The target is a transcriptional regulator of the ArsR family from Burkholderiaceae, and the binder is an antibody Fv with a heavy chain (HC) and a light chain (LC). No experimental measurements are used: the structures and the effects on binding are all computational predictions. Residues are numbered sequentially along each chain as shown, not by an antibody numbering scheme.

Target sequence: MDYTPGISHLASLLADPGRAAMLWALMDGSARPAGELALIAGLSASSTSGHLARLSEGGLLVAETRGRNRYYRLAAPEIGVAIEALASASLASQPPRLRAVPVSRTAPPALRQARLL

Starting design, the first reference: VH: QVQLVQSGAEVKKPGSSVKVSCRASGGNINDLAISWVRQAPGQGLEWMGGIVPRYGVTHYAQKFQGRVTITADASTSTAYMELSSLRSEDTAVYYCARLVDRYDPDSDGFTTVFDYWGQGTLVTVSS VL: AIRMTQSPSSVSASVGDRVTITCRASQSIGDYLAWYQQKPGKAPKLLIYSASNLESGVPSRFSGSGSGTDFTLTISSLQPEDFATYYCQQSYDIQLTFGPGTKVDIK

Predicted structure:
């Protein structure tokens, strides 16, 4: 089973700073109104509506209309787990300090690590 | 049913600061988005800025950037607006208001509106 | 910031008259427009959202129309309680702005 298309789709939805900020705000599992998410992301109403539509169509959010308000929450707990894992990975992938270049006694079997630095 | 109750009128000298409070009752301030809007005598409405207390996110109108500070205290369910370096043209009624969205199914979008307002606080700046 | 203008600045009208107030934005704001009523000494009251949707509890004699840059608030048959100042407000941008107001006075 090949997960590459699904991972690529998910990554494309997460790549925008505004969408990431809105998803992060929803990590507590709460349902929040669209206007609040716009303020959190620092975005206009029209940009926020477009992003929320994209996230909902992409399966990351569920929208619910209650009277004159629309609320959004993460579609499933797995979405929150994935976002938390990416946050952890982003800390681990931070470049080392300039002066903290590892002292290498031997190059790794593949030179891939050195190029990733 | 949420209500917003503001602190009383104040008289201030030029160059000083004022801090107006807005207490939310019937709900927790952490579940709201609060804005401050002022109205000088005989003039129109002017948005100053707002806060989403749950996340500590603030936004300020460009005109007031650097002079206004908006904060909230969830334990007392109260928002605050502090305006520094007061001038006579800062004489106004200062309102706090709940900022909410209204969904429009025709456009599948939302409009941000002020549905509940505090009673207003008159701040007078005079020598 | 998006500048909002209103016309007329004031209007004198009689009970039963049809009153039309216009609001213009300095750029297209879609339908991200609200209307408020304010009586002297009182906080504003929301009337219309999304340019044309009536807020709950607002009488049906109030209606809104328009999109883009030009918007209209209409009171189909003015009542004594409608003498007030009316403001438009855009929420297209995070920098919220109000129009300067239109005062509706008794003739």
């Amino acid at each position: 089973m090949d997960y590459t298309p699904g991972i690529s789709h998910l990554a494309s939805l997460l790549a925008d700073p505004g969408r990431a900020a809105m998803l992060w705000a929803l990590m507590d599992g709460s349902a929040r109104p669209a206007g609040e998410l716009a303020l959190i992301a620092g975005l206009s109403a029209s940009s926020t509506s477009g992003h929320l539509a994209r996230l909902s169509e992409g399966g990351l959010l569920v929208a619910e209309t209650r009277g004159r308000n629309r609320y959004y929450r993460l579609a499933a707990p797995e979405i929150g787990v994935a976002i938390e894992a990416l946050a952890s990975a982003s800390l681990a992938s931070q470049p080392p300090r300039l002066r903290a270049v590892p002292v290498s006694r031997t190059a790794p079997p593949a030179l891939r690590q050195a190029r990733l630095l | 049913q949420v209500q917003l109750v503001q602190s009383g009128a104040e008289v201030k000298k030029p160059g000083s600061s004022v801090k107006v409070s807005c207490r939310a009752s019937g709900g927790n301030i952490n579940d709201l988005a609060i804005s401050w809007v002022r109205q000088a005598p005989g003039q129109g409405l002017e948005w100053m800025g707002g806060i989403v207390p749950r996340y500590g996110v603030t936004h300020y109108a460009q005109k007031f950037q650097g002079r206004v500070t908006i904060t909230a205290d969830a334990s007392t369910s109260t928002a605050y607006m502090e305006l520094s370096s007061l001038r006579s043209e800062d004489t106004a009624v200062y309102y706090c208001a709940r900022l909410v969205d209204r969904y429009d199914p025709d456009s599948d979008g939302f409009t941000t509106v002020f549905d509940y307002w505090g009673q207003g606080t008159l701040v007078t700046v005079s020598s | 910031a998006i500048r909002m203008t209103q016309s007329p600045s004031s209007v004198s009208a009689s009970v039963g008259d049809r009153v039309t107030i216009t609001c213009r934005a300095s750029q297209s704001i879609g339908d991200y427009l609200a209307w408020y009523q304010q009586k002297p000494g009182k906080a504003p009251k929301l009337l219309i959202y999304s340019a044309s949707n009536l807020e709950s509890g607002v009488p049906s004699r109030f209606s809104g129309s328009g999109s883009g840059t030009d918007f209209t608030l209409t009171i189909s048959s003015l009542q004594p309680e409608d003498f007030a100042t009316y403001y438009c407000q855009q929420s297209y941008d995070i920098q919220l702005t109000f129009g300067p107001g239109t005062k509706v006075d008794i003739k």

The first mutant carries LC p.Tyr92Phe, a replacement in CDR-L3. It is predicted to leave binding essentially unchanged. In the reference, LC Tyr92 shares a backbone-to-backbone hydrogen bond with target Ala45, and its ring rests against target Ser46. Phe92 keeps the backbone bond but loses the Ser46 contact. The hydroxyl therefore seems to contribute little here. The reference stays as it is.

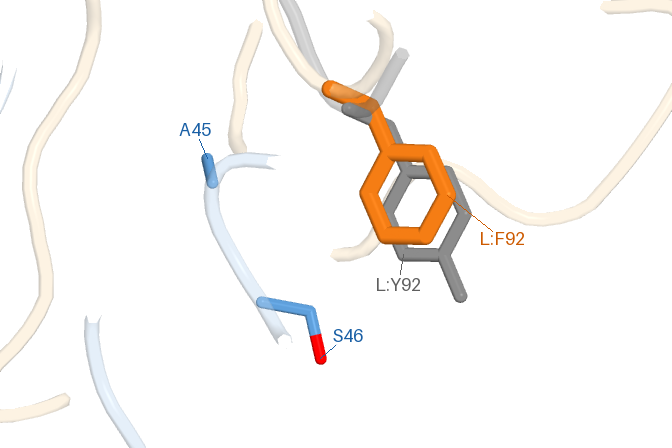
LC p.Tyr92Phe beside target Ala45 and Ser46, with the old side chain in gray, the new one in orange and the target's residues in blue. Only one of the repeated predictions is pictured each time, with dashes for its possible hydrogen bonds; some don't hold up in repeat predictions, and the text doesn't count them.

HC p.Asn30Gly, in CDR-H1, is the next replacement. The mutant is predicted to bind about as well as the reference, which is retained. HC Asn30 makes only a marginal contact with target Arg32, and Gly30 makes no lasting one. Elsewhere, HC Asp101 gains hydrogen bonds to the backbone of target Ala34 and Gly35, while LC Tyr49 loses its contact with target Arg68. Removing a side chain that does so little probably costs little.

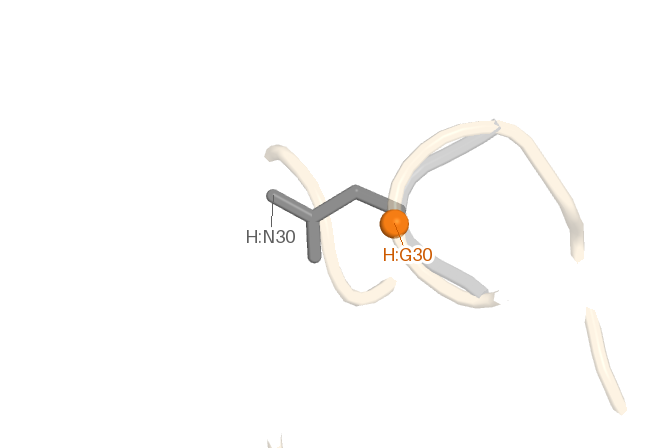
HC p.Asn30Gly, with no target residue close enough to be drawn.

HC p.Phe110Tyr adds a single hydroxyl to an aromatic ring in CDR-H3. This replacement is predicted to impair binding severely, and the reference is kept. HC Phe110 sits among target Ala34, Gly35, Ala38, Ala45 and Thr48, a largely apolar pocket. The mutant yields no reliable model of the complex, so its new contacts cannot be read. A likely reason is that the added polar group is poorly accommodated among these small residues.

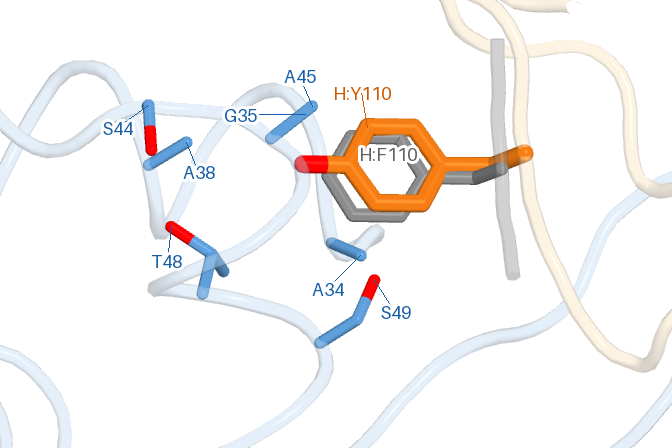
HC p.Phe110Tyr near target Ala34, Gly35, Ala38, Ser44, Ala45, Thr48 and Ser49.

Three replacements come together in HC p.Asp101Glu / LC p.Tyr32Asp / LC p.Ile94Leu, in CDR-H3, CDR-L1 and CDR-L3. The mutant is a far poorer predicted binder and is not carried forward. In the reference, HC Asp101 touches target Gly35 and its backbone hydrogen-bonds to target Asn69; LC Tyr32 covers target Ala45 and Ser46; LC Ile94 meets target Leu39 and Gly42. No dependable complex is predicted for the mutant, so the loss cannot be assigned to any one of the three.

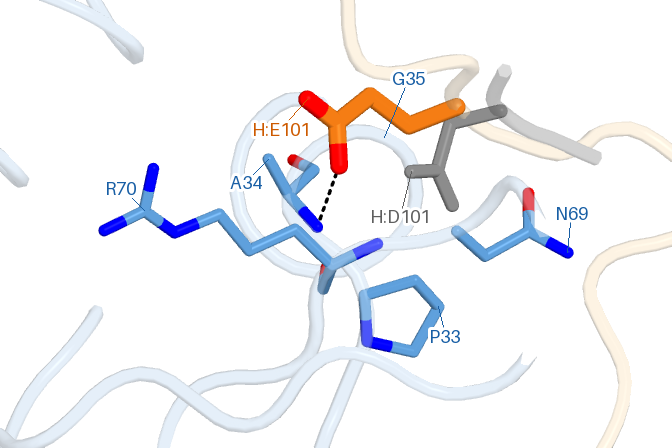
HC p.Asp101Glu near target Pro33, Ala34, Gly35, Asn69 and Arg70.

HC p.Asp101Leu / p.Thr112Phe places two larger apolar side chains in CDR-H3. The double mutant is predicted to boost binding greatly and becomes the new reference. Asp101 gives up its Gly35 contact and its backbone bond to target Asn69, but Leu101 now touches target Ala34, Gly35 and Ala45. Thr112 has no steady contact, whereas Phe112 reaches target Gly35, Ala38, Leu39 and Ala45. HC Asp108 loses its salt bridge with target Arg70. Burying more apolar surface plausibly outweighs that loss, although the two replacements are not separated.

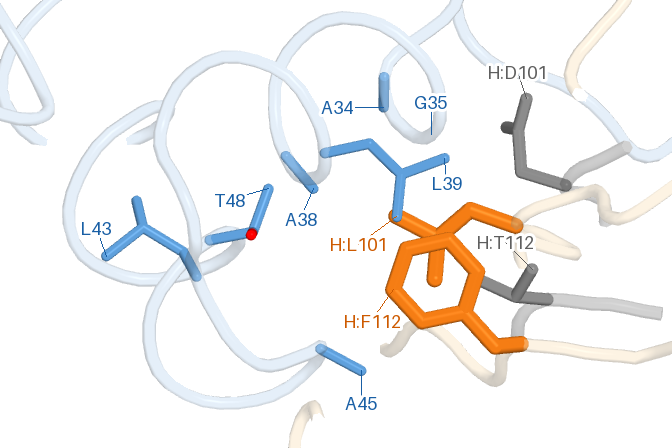
HC p.Asp101Leu and p.Thr112Phe near target Ala34, Gly35, Ala38, Leu39, Leu43, Ala45 and Thr48.

In HC p.Arg102Phe / p.Phe112Ile, both replacements again lie in CDR-H3. Binding is predicted to be strongly diminished, and the reference is unchanged. HC Arg102 lies against target Arg68 despite the like charge, and Phe102 keeps that contact. At position 112, the smaller Ile112 retains only target Ala45 of the four residues Phe112 touches. HC Tyr103 also loses target Thr65 and Asn69. The shrunken contact at 112 is a plausible contributor, but the pair cannot be untangled.

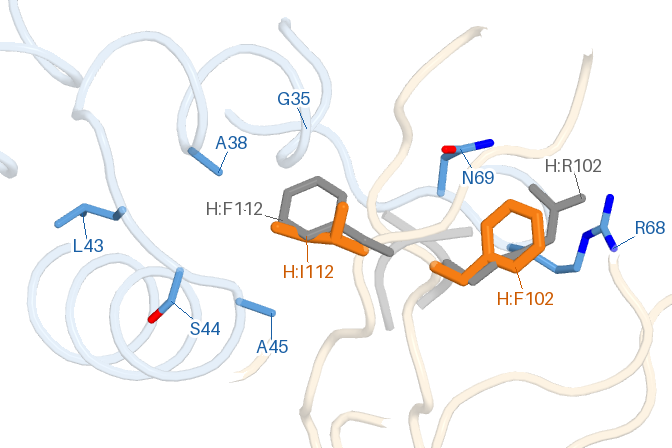
HC p.Phe112Ile and p.Arg102Phe near target Gly35, Ala38, Leu43, Ser44, Ala45, Arg68 and Asn69.

HC p.Val52Thr / p.Phe110Tyr joins a CDR-H2 replacement to the tyrosine seen earlier at position 110. The mutant is a much poorer predicted binder, so the reference stands. Val52 touches target Glu36 and Leu39, and Thr52 keeps only Leu39. Tyr110 still meets target Ala34 and Ser49 and gains a hydrogen bond to target Tyr72, but drops its contact with Arg70. HC Asp108 also regains its salt bridge with Arg70. These polar gains evidently do not compensate in the prediction, and the contacts alone do not show why the loss is so large.

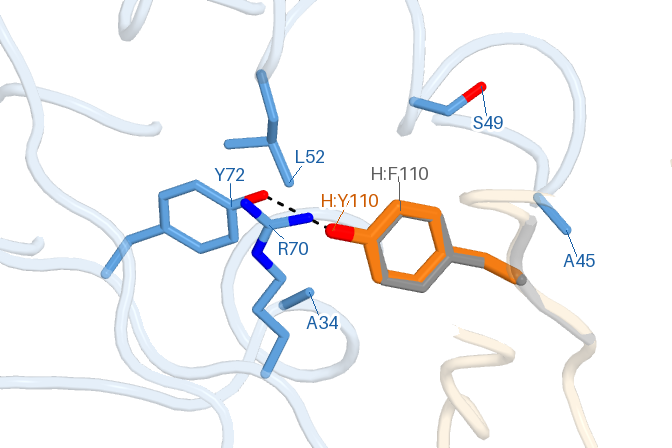
HC p.Phe110Tyr near target Ala34, Ala45, Ser49, Leu52, Arg70 and Tyr72.

HC p.Val52Lys / p.Tyr103Glu puts a charged residue in each of CDR-H2 and CDR-H3. It is predicted to impair binding severely and is set aside. Besides Val52 against target Glu36 and Leu39, it alters HC Tyr103, which lies along target Thr65, Asn69 and Arg70, pairs backbone to backbone with Arg68 and hydrogen-bonds to Arg70. The mutant complex is not reliably modelled. Losing the aromatic ring at 103 may matter, but Lys52 could be equally responsible.

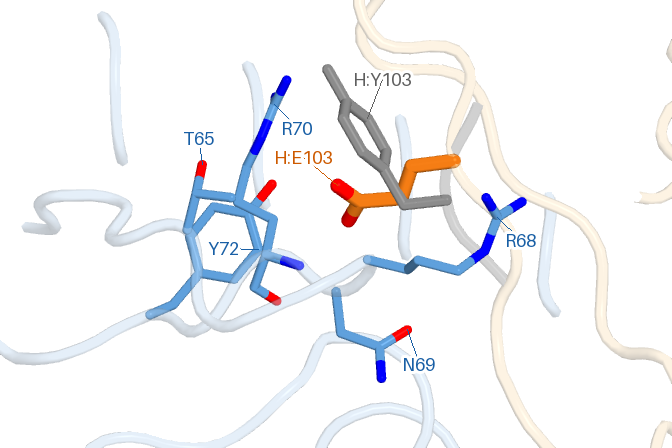
HC p.Tyr103Glu near target Thr65, Arg68, Asn69, Arg70 and Tyr72.

LC p.Tyr92Asp returns to the CDR-L3 position tested first. This single replacement is predicted to improve binding and is carried forward as the new reference. Tyr92 here makes only a backbone hydrogen bond to target Ser44. Asp92 pairs backbone to backbone with target Ala45, while its side chain hydrogen-bonds to the backbone of Ala45 and Ser46 and to the Ser46 side chain. A short, charged acceptor probably suits this polar edge better than an aromatic ring.

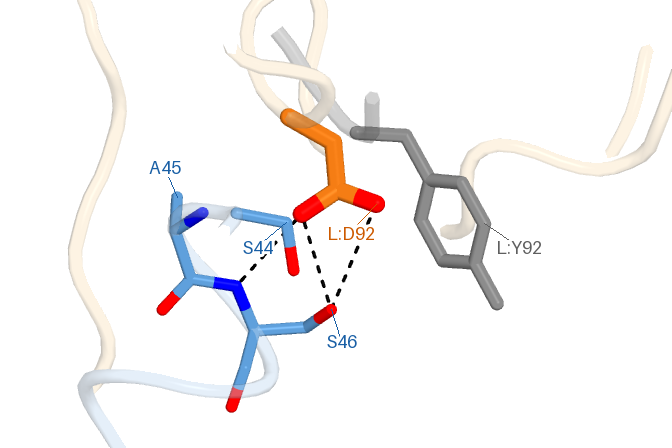
LC p.Tyr92Asp near target Ser44, Ala45 and Ser46.

HC p.Leu99Val / p.Leu101Phe changes two apolar residues of CDR-H3 for two others. Predicted binding is about the same, and the reference is kept. Val99 loses the contact Leu99 makes with target Leu39. Phe101 trades target Ala34, Ala45 and Thr48 for Pro33, Glu36 and Leu39, keeping Gly35. HC Asp31 loses its salt bridge with target Arg32, and HC Tyr55 its hydrogen bond to the backbone of Ala25. The larger ring at 101 may offset some losses, but the two effects are not isolated.

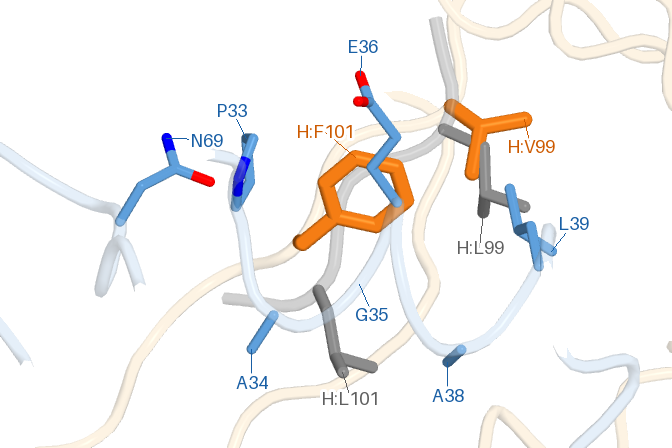
HC p.Leu101Phe and p.Leu99Val near target Pro33, Ala34, Gly35, Glu36, Ala38, Leu39 and Asn69.

HC p.Arg54Asp / p.Arg102Tyr / p.Tyr103Trp spans CDR-H2 and CDR-H3. The triple mutant shows no meaningful predicted change, so the reference remains. Arg54 sits against target Arg32, a like charge; Asp54 instead forms salt bridges with Arg32, Arg112 and Arg115, but lies close to the like charge of Glu36. Tyr102 keeps the Arg68 contact. Trp103 still touches Thr65 and Arg70 but loses Asn69 and the side-chain hydrogen bond to Arg70. Gains and losses may simply cancel.

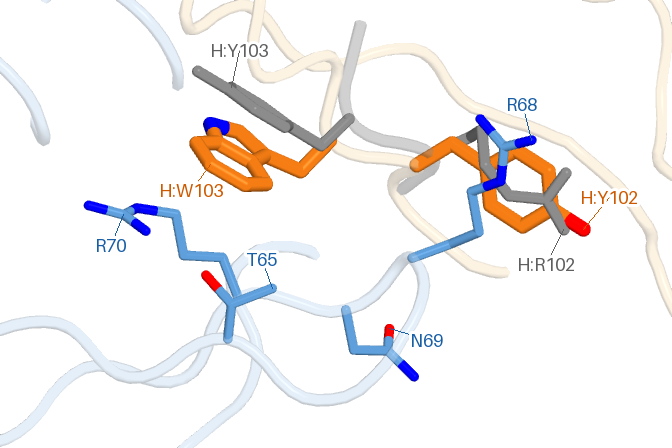
HC p.Tyr103Trp and p.Arg102Tyr near target Thr65, Arg68, Asn69 and Arg70.

HC p.Leu101Pro / LC p.Ser56Arg combines a CDR-H3 replacement with one in CDR-L2. The mutant is a far poorer predicted binder and is not adopted. Of the target residues Leu101 covers (Ala34, Gly35, Ala45 and Thr48), Pro101 keeps only Gly35. LC Ser56 has just a marginal contact with target Arg68, which Arg56 does not maintain. The whole binder also settles differently on the target, losing the HC Asp31 salt bridge with Arg32. The smaller apolar contact at 101 is a plausible cause, though not an isolated one.

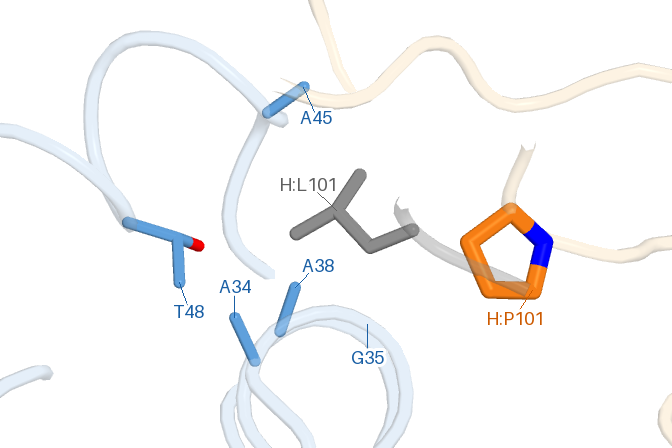
HC p.Leu101Pro near target Ala34, Gly35, Ala38, Ala45 and Thr48.

HC p.Gly56Val / p.Arg102Glu / p.Phe112Val touches CDR-H2 once and CDR-H3 twice. It is predicted to impair binding severely, leaving the reference in place. Gly56 has no steady target contact, Arg102 lies against target Arg68, and Phe112 fills the space beside Ala38, Leu39, Ser44 and Ala45. Glu102 would oppose the charge of Arg68, yet no trustworthy complex is predicted. Val112 is much smaller than Phe112, which may contribute, but the three replacements cannot be told apart.

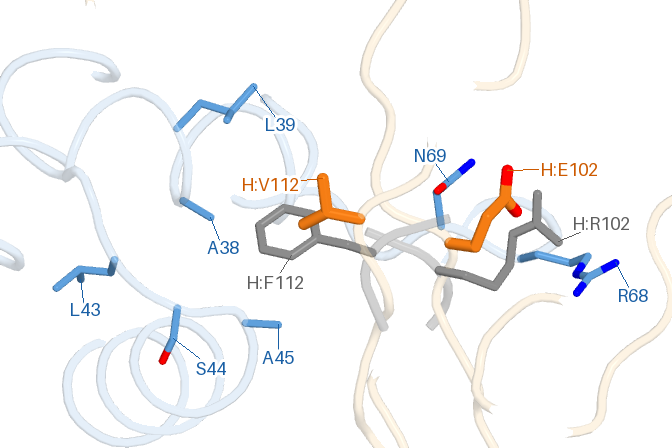
HC p.Phe112Val and p.Arg102Glu near target Ala38, Leu39, Leu43, Ser44, Ala45, Arg68 and Asn69.

LC p.Tyr32Arg / p.Tyr49Ser / p.Asp93Lys makes three light-chain replacements, in CDR-L1, the framework and CDR-L3. The mutant is a better predicted binder and becomes the reference. Arg32 keeps the contact with target Ser46 but gives up Ala45. Position 49 has no steady contact before or after, and position 93 only grazes Ser44 in both cases. Elsewhere, the HC Asp108 backbone gains a hydrogen bond to Ser49, and LC Ile94 reaches Leu43. These modest changes do not clearly explain the gain, which belongs to the set.

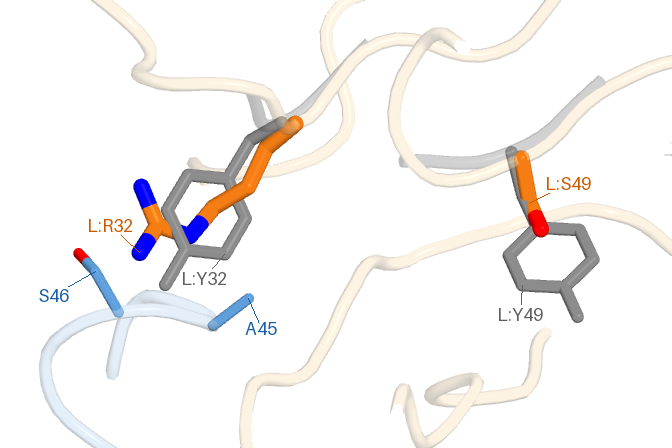
LC p.Tyr32Arg and p.Tyr49Ser near target Ala45 and Ser46.

HC p.Tyr55Gln / LC p.Ser56Ala pairs replacements in CDR-H2 and CDR-L2. Predicted binding is essentially unaltered, and the reference is retained. Tyr55 hydrogen-bonds to the backbone of target Ala25 and touches Ala25 and Ile40; Gln55 keeps only Ile40. LC Ala56 drops a marginal contact with Arg68. Meanwhile HC Arg54 gains a salt bridge with target Glu36 and a hydrogen bond to Ser30, which may make up for the lost tyrosine contacts.

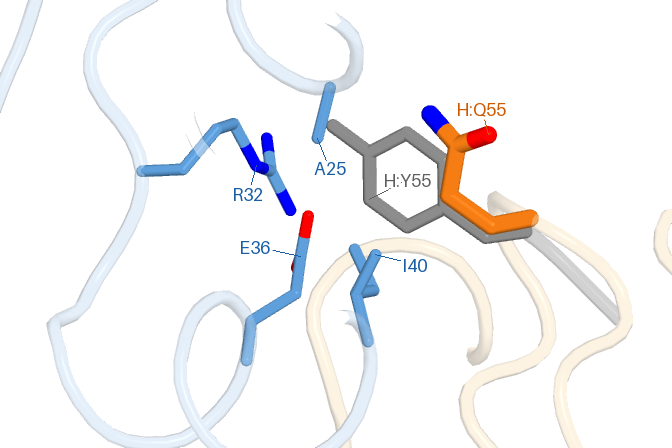
HC p.Tyr55Gln near target Ala25, Arg32, Glu36 and Ile40.

HC p.Arg54Lys / LC p.Arg32Asp / LC p.Lys93Asp changes three charged residues, the last returning to the starting aspartate. Binding is predicted to be greatly diminished, and the reference is unchanged. Lys54 stays against target Arg32 and gains a salt bridge with Asp28. LC Asp32 only skims Ala45 and Ser46, a weaker contact than Arg32 makes with Ser46. LC Asp92 loses its backbone pairing with Ala45, and HC Phe112 loses Ser44. The weakened light-chain contact fits the result, but no single replacement can be blamed.

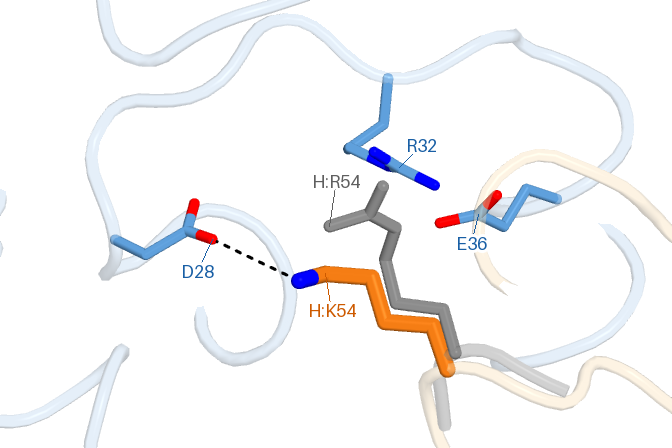
HC p.Arg54Lys near target Asp28, Arg32 and Glu36.

HC p.Leu101Ile / LC p.Leu54Arg joins a subtle CDR-H3 replacement to a charged one in CDR-L2. The mutant is predicted to bind far more poorly, and the reference is kept. Ile101 retains target Gly35 but loses Ala34, Ala45 and Thr48. LC Leu54 makes only a slight contact with Arg68, and Arg54 makes no steady one. The binder shifts on the target, and the HC Asp31 salt bridge with Arg32 disappears. Ile is as apolar as Leu but differently branched, so side-chain shape at 101 may matter, with LC Arg54 as a possible second cause.

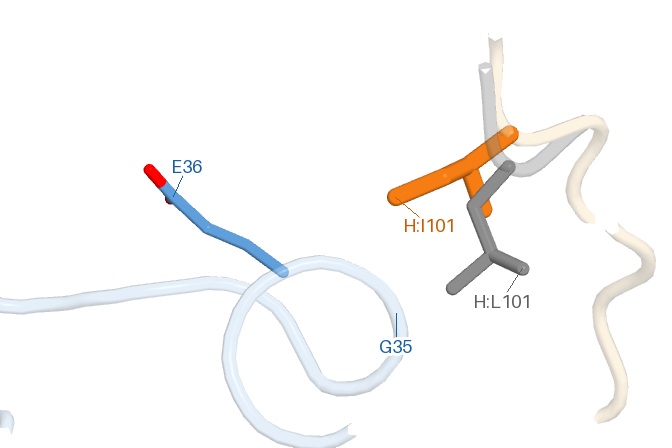
HC p.Leu101Ile near target Gly35 and Glu36, with the old binder laid onto the new pose.

The best predicted binder overall is therefore the reference carrying HC p.Asp101Leu / p.Thr112Phe and LC p.Tyr32Arg / p.Tyr49Ser / p.Tyr92Asp / p.Asp93Lys. It is predicted to bind far better than the starting design.

Final design: VH: QVQLVQSGAEVKKPGSSVKVSCRASGGNINDLAISWVRQAPGQGLEWMGGIVPRYGVTHYAQKFQGRVTITADASTSTAYMELSSLRSEDTAVYYCARLVLRYDPDSDGFTFVFDYWGQGTLVTVSS VL: AIRMTQSPSSVSASVGDRVTITCRASQSIGDRLAWYQQKPGKAPKLLISSASNLESGVPSRFSGSGSGTDFTLTISSLQPEDFATYYCQQSDKIQLTFGPGTKVDIK

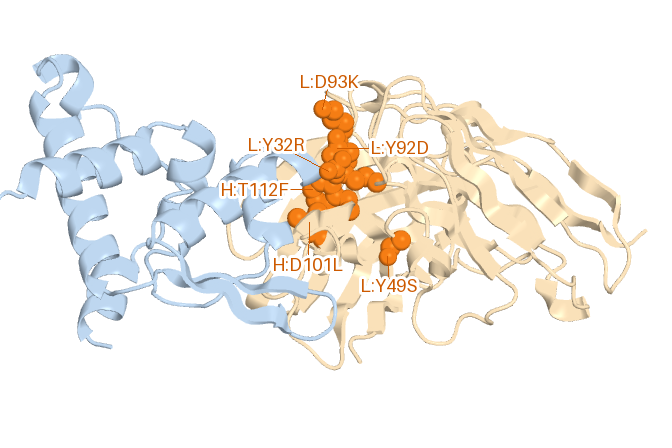
The whole final complex, with the target in pale blue, the binder in pale orange and the side chains that differ from the start as orange spheres.

The predictions favor a binder that fills the target's apolar surface around Ala34, Gly35, Ala38, Leu39, Ala45 and Thr48 from CDR-H3. HC position 101 favors Leu; Phe appears tolerable, whereas Glu, Pro and Ile occur only in much poorer mutants, always with other replacements. HC 112 favors Phe, and the smaller Ile and Val both accompany large losses. HC 110 favors Phe over Tyr: the single replacement shows this in the starting design, and a later double mutant agrees.

At the target's Ser44 to Ser46 edge, LC position 92 favors Asp, the clearest single-residue gain. LC Arg32, Ser49 and Lys93 help as a group, while Asp at LC 32 appears only in mutants that do far worse. Along target Arg68 to Arg70, an aromatic residue at HC 103 looks sensible: Trp is tolerated in company, and Glu falls in a failing pair. LC Glu55, which forms a salt bridge with Arg68, is never varied, so its importance is untested.

Other positions look more forgiving. HC Asn30 can become Gly, and HC 54, 55 and 99 each accept at least one replacement within a neutral combination. HC Val52 is best left alone for now, since both of its replacements sit in much poorer mutants, though neither is tested singly. The predictions also caution against counting polar contacts alone, because several mutants gain salt bridges or hydrogen bonds and still fare far worse.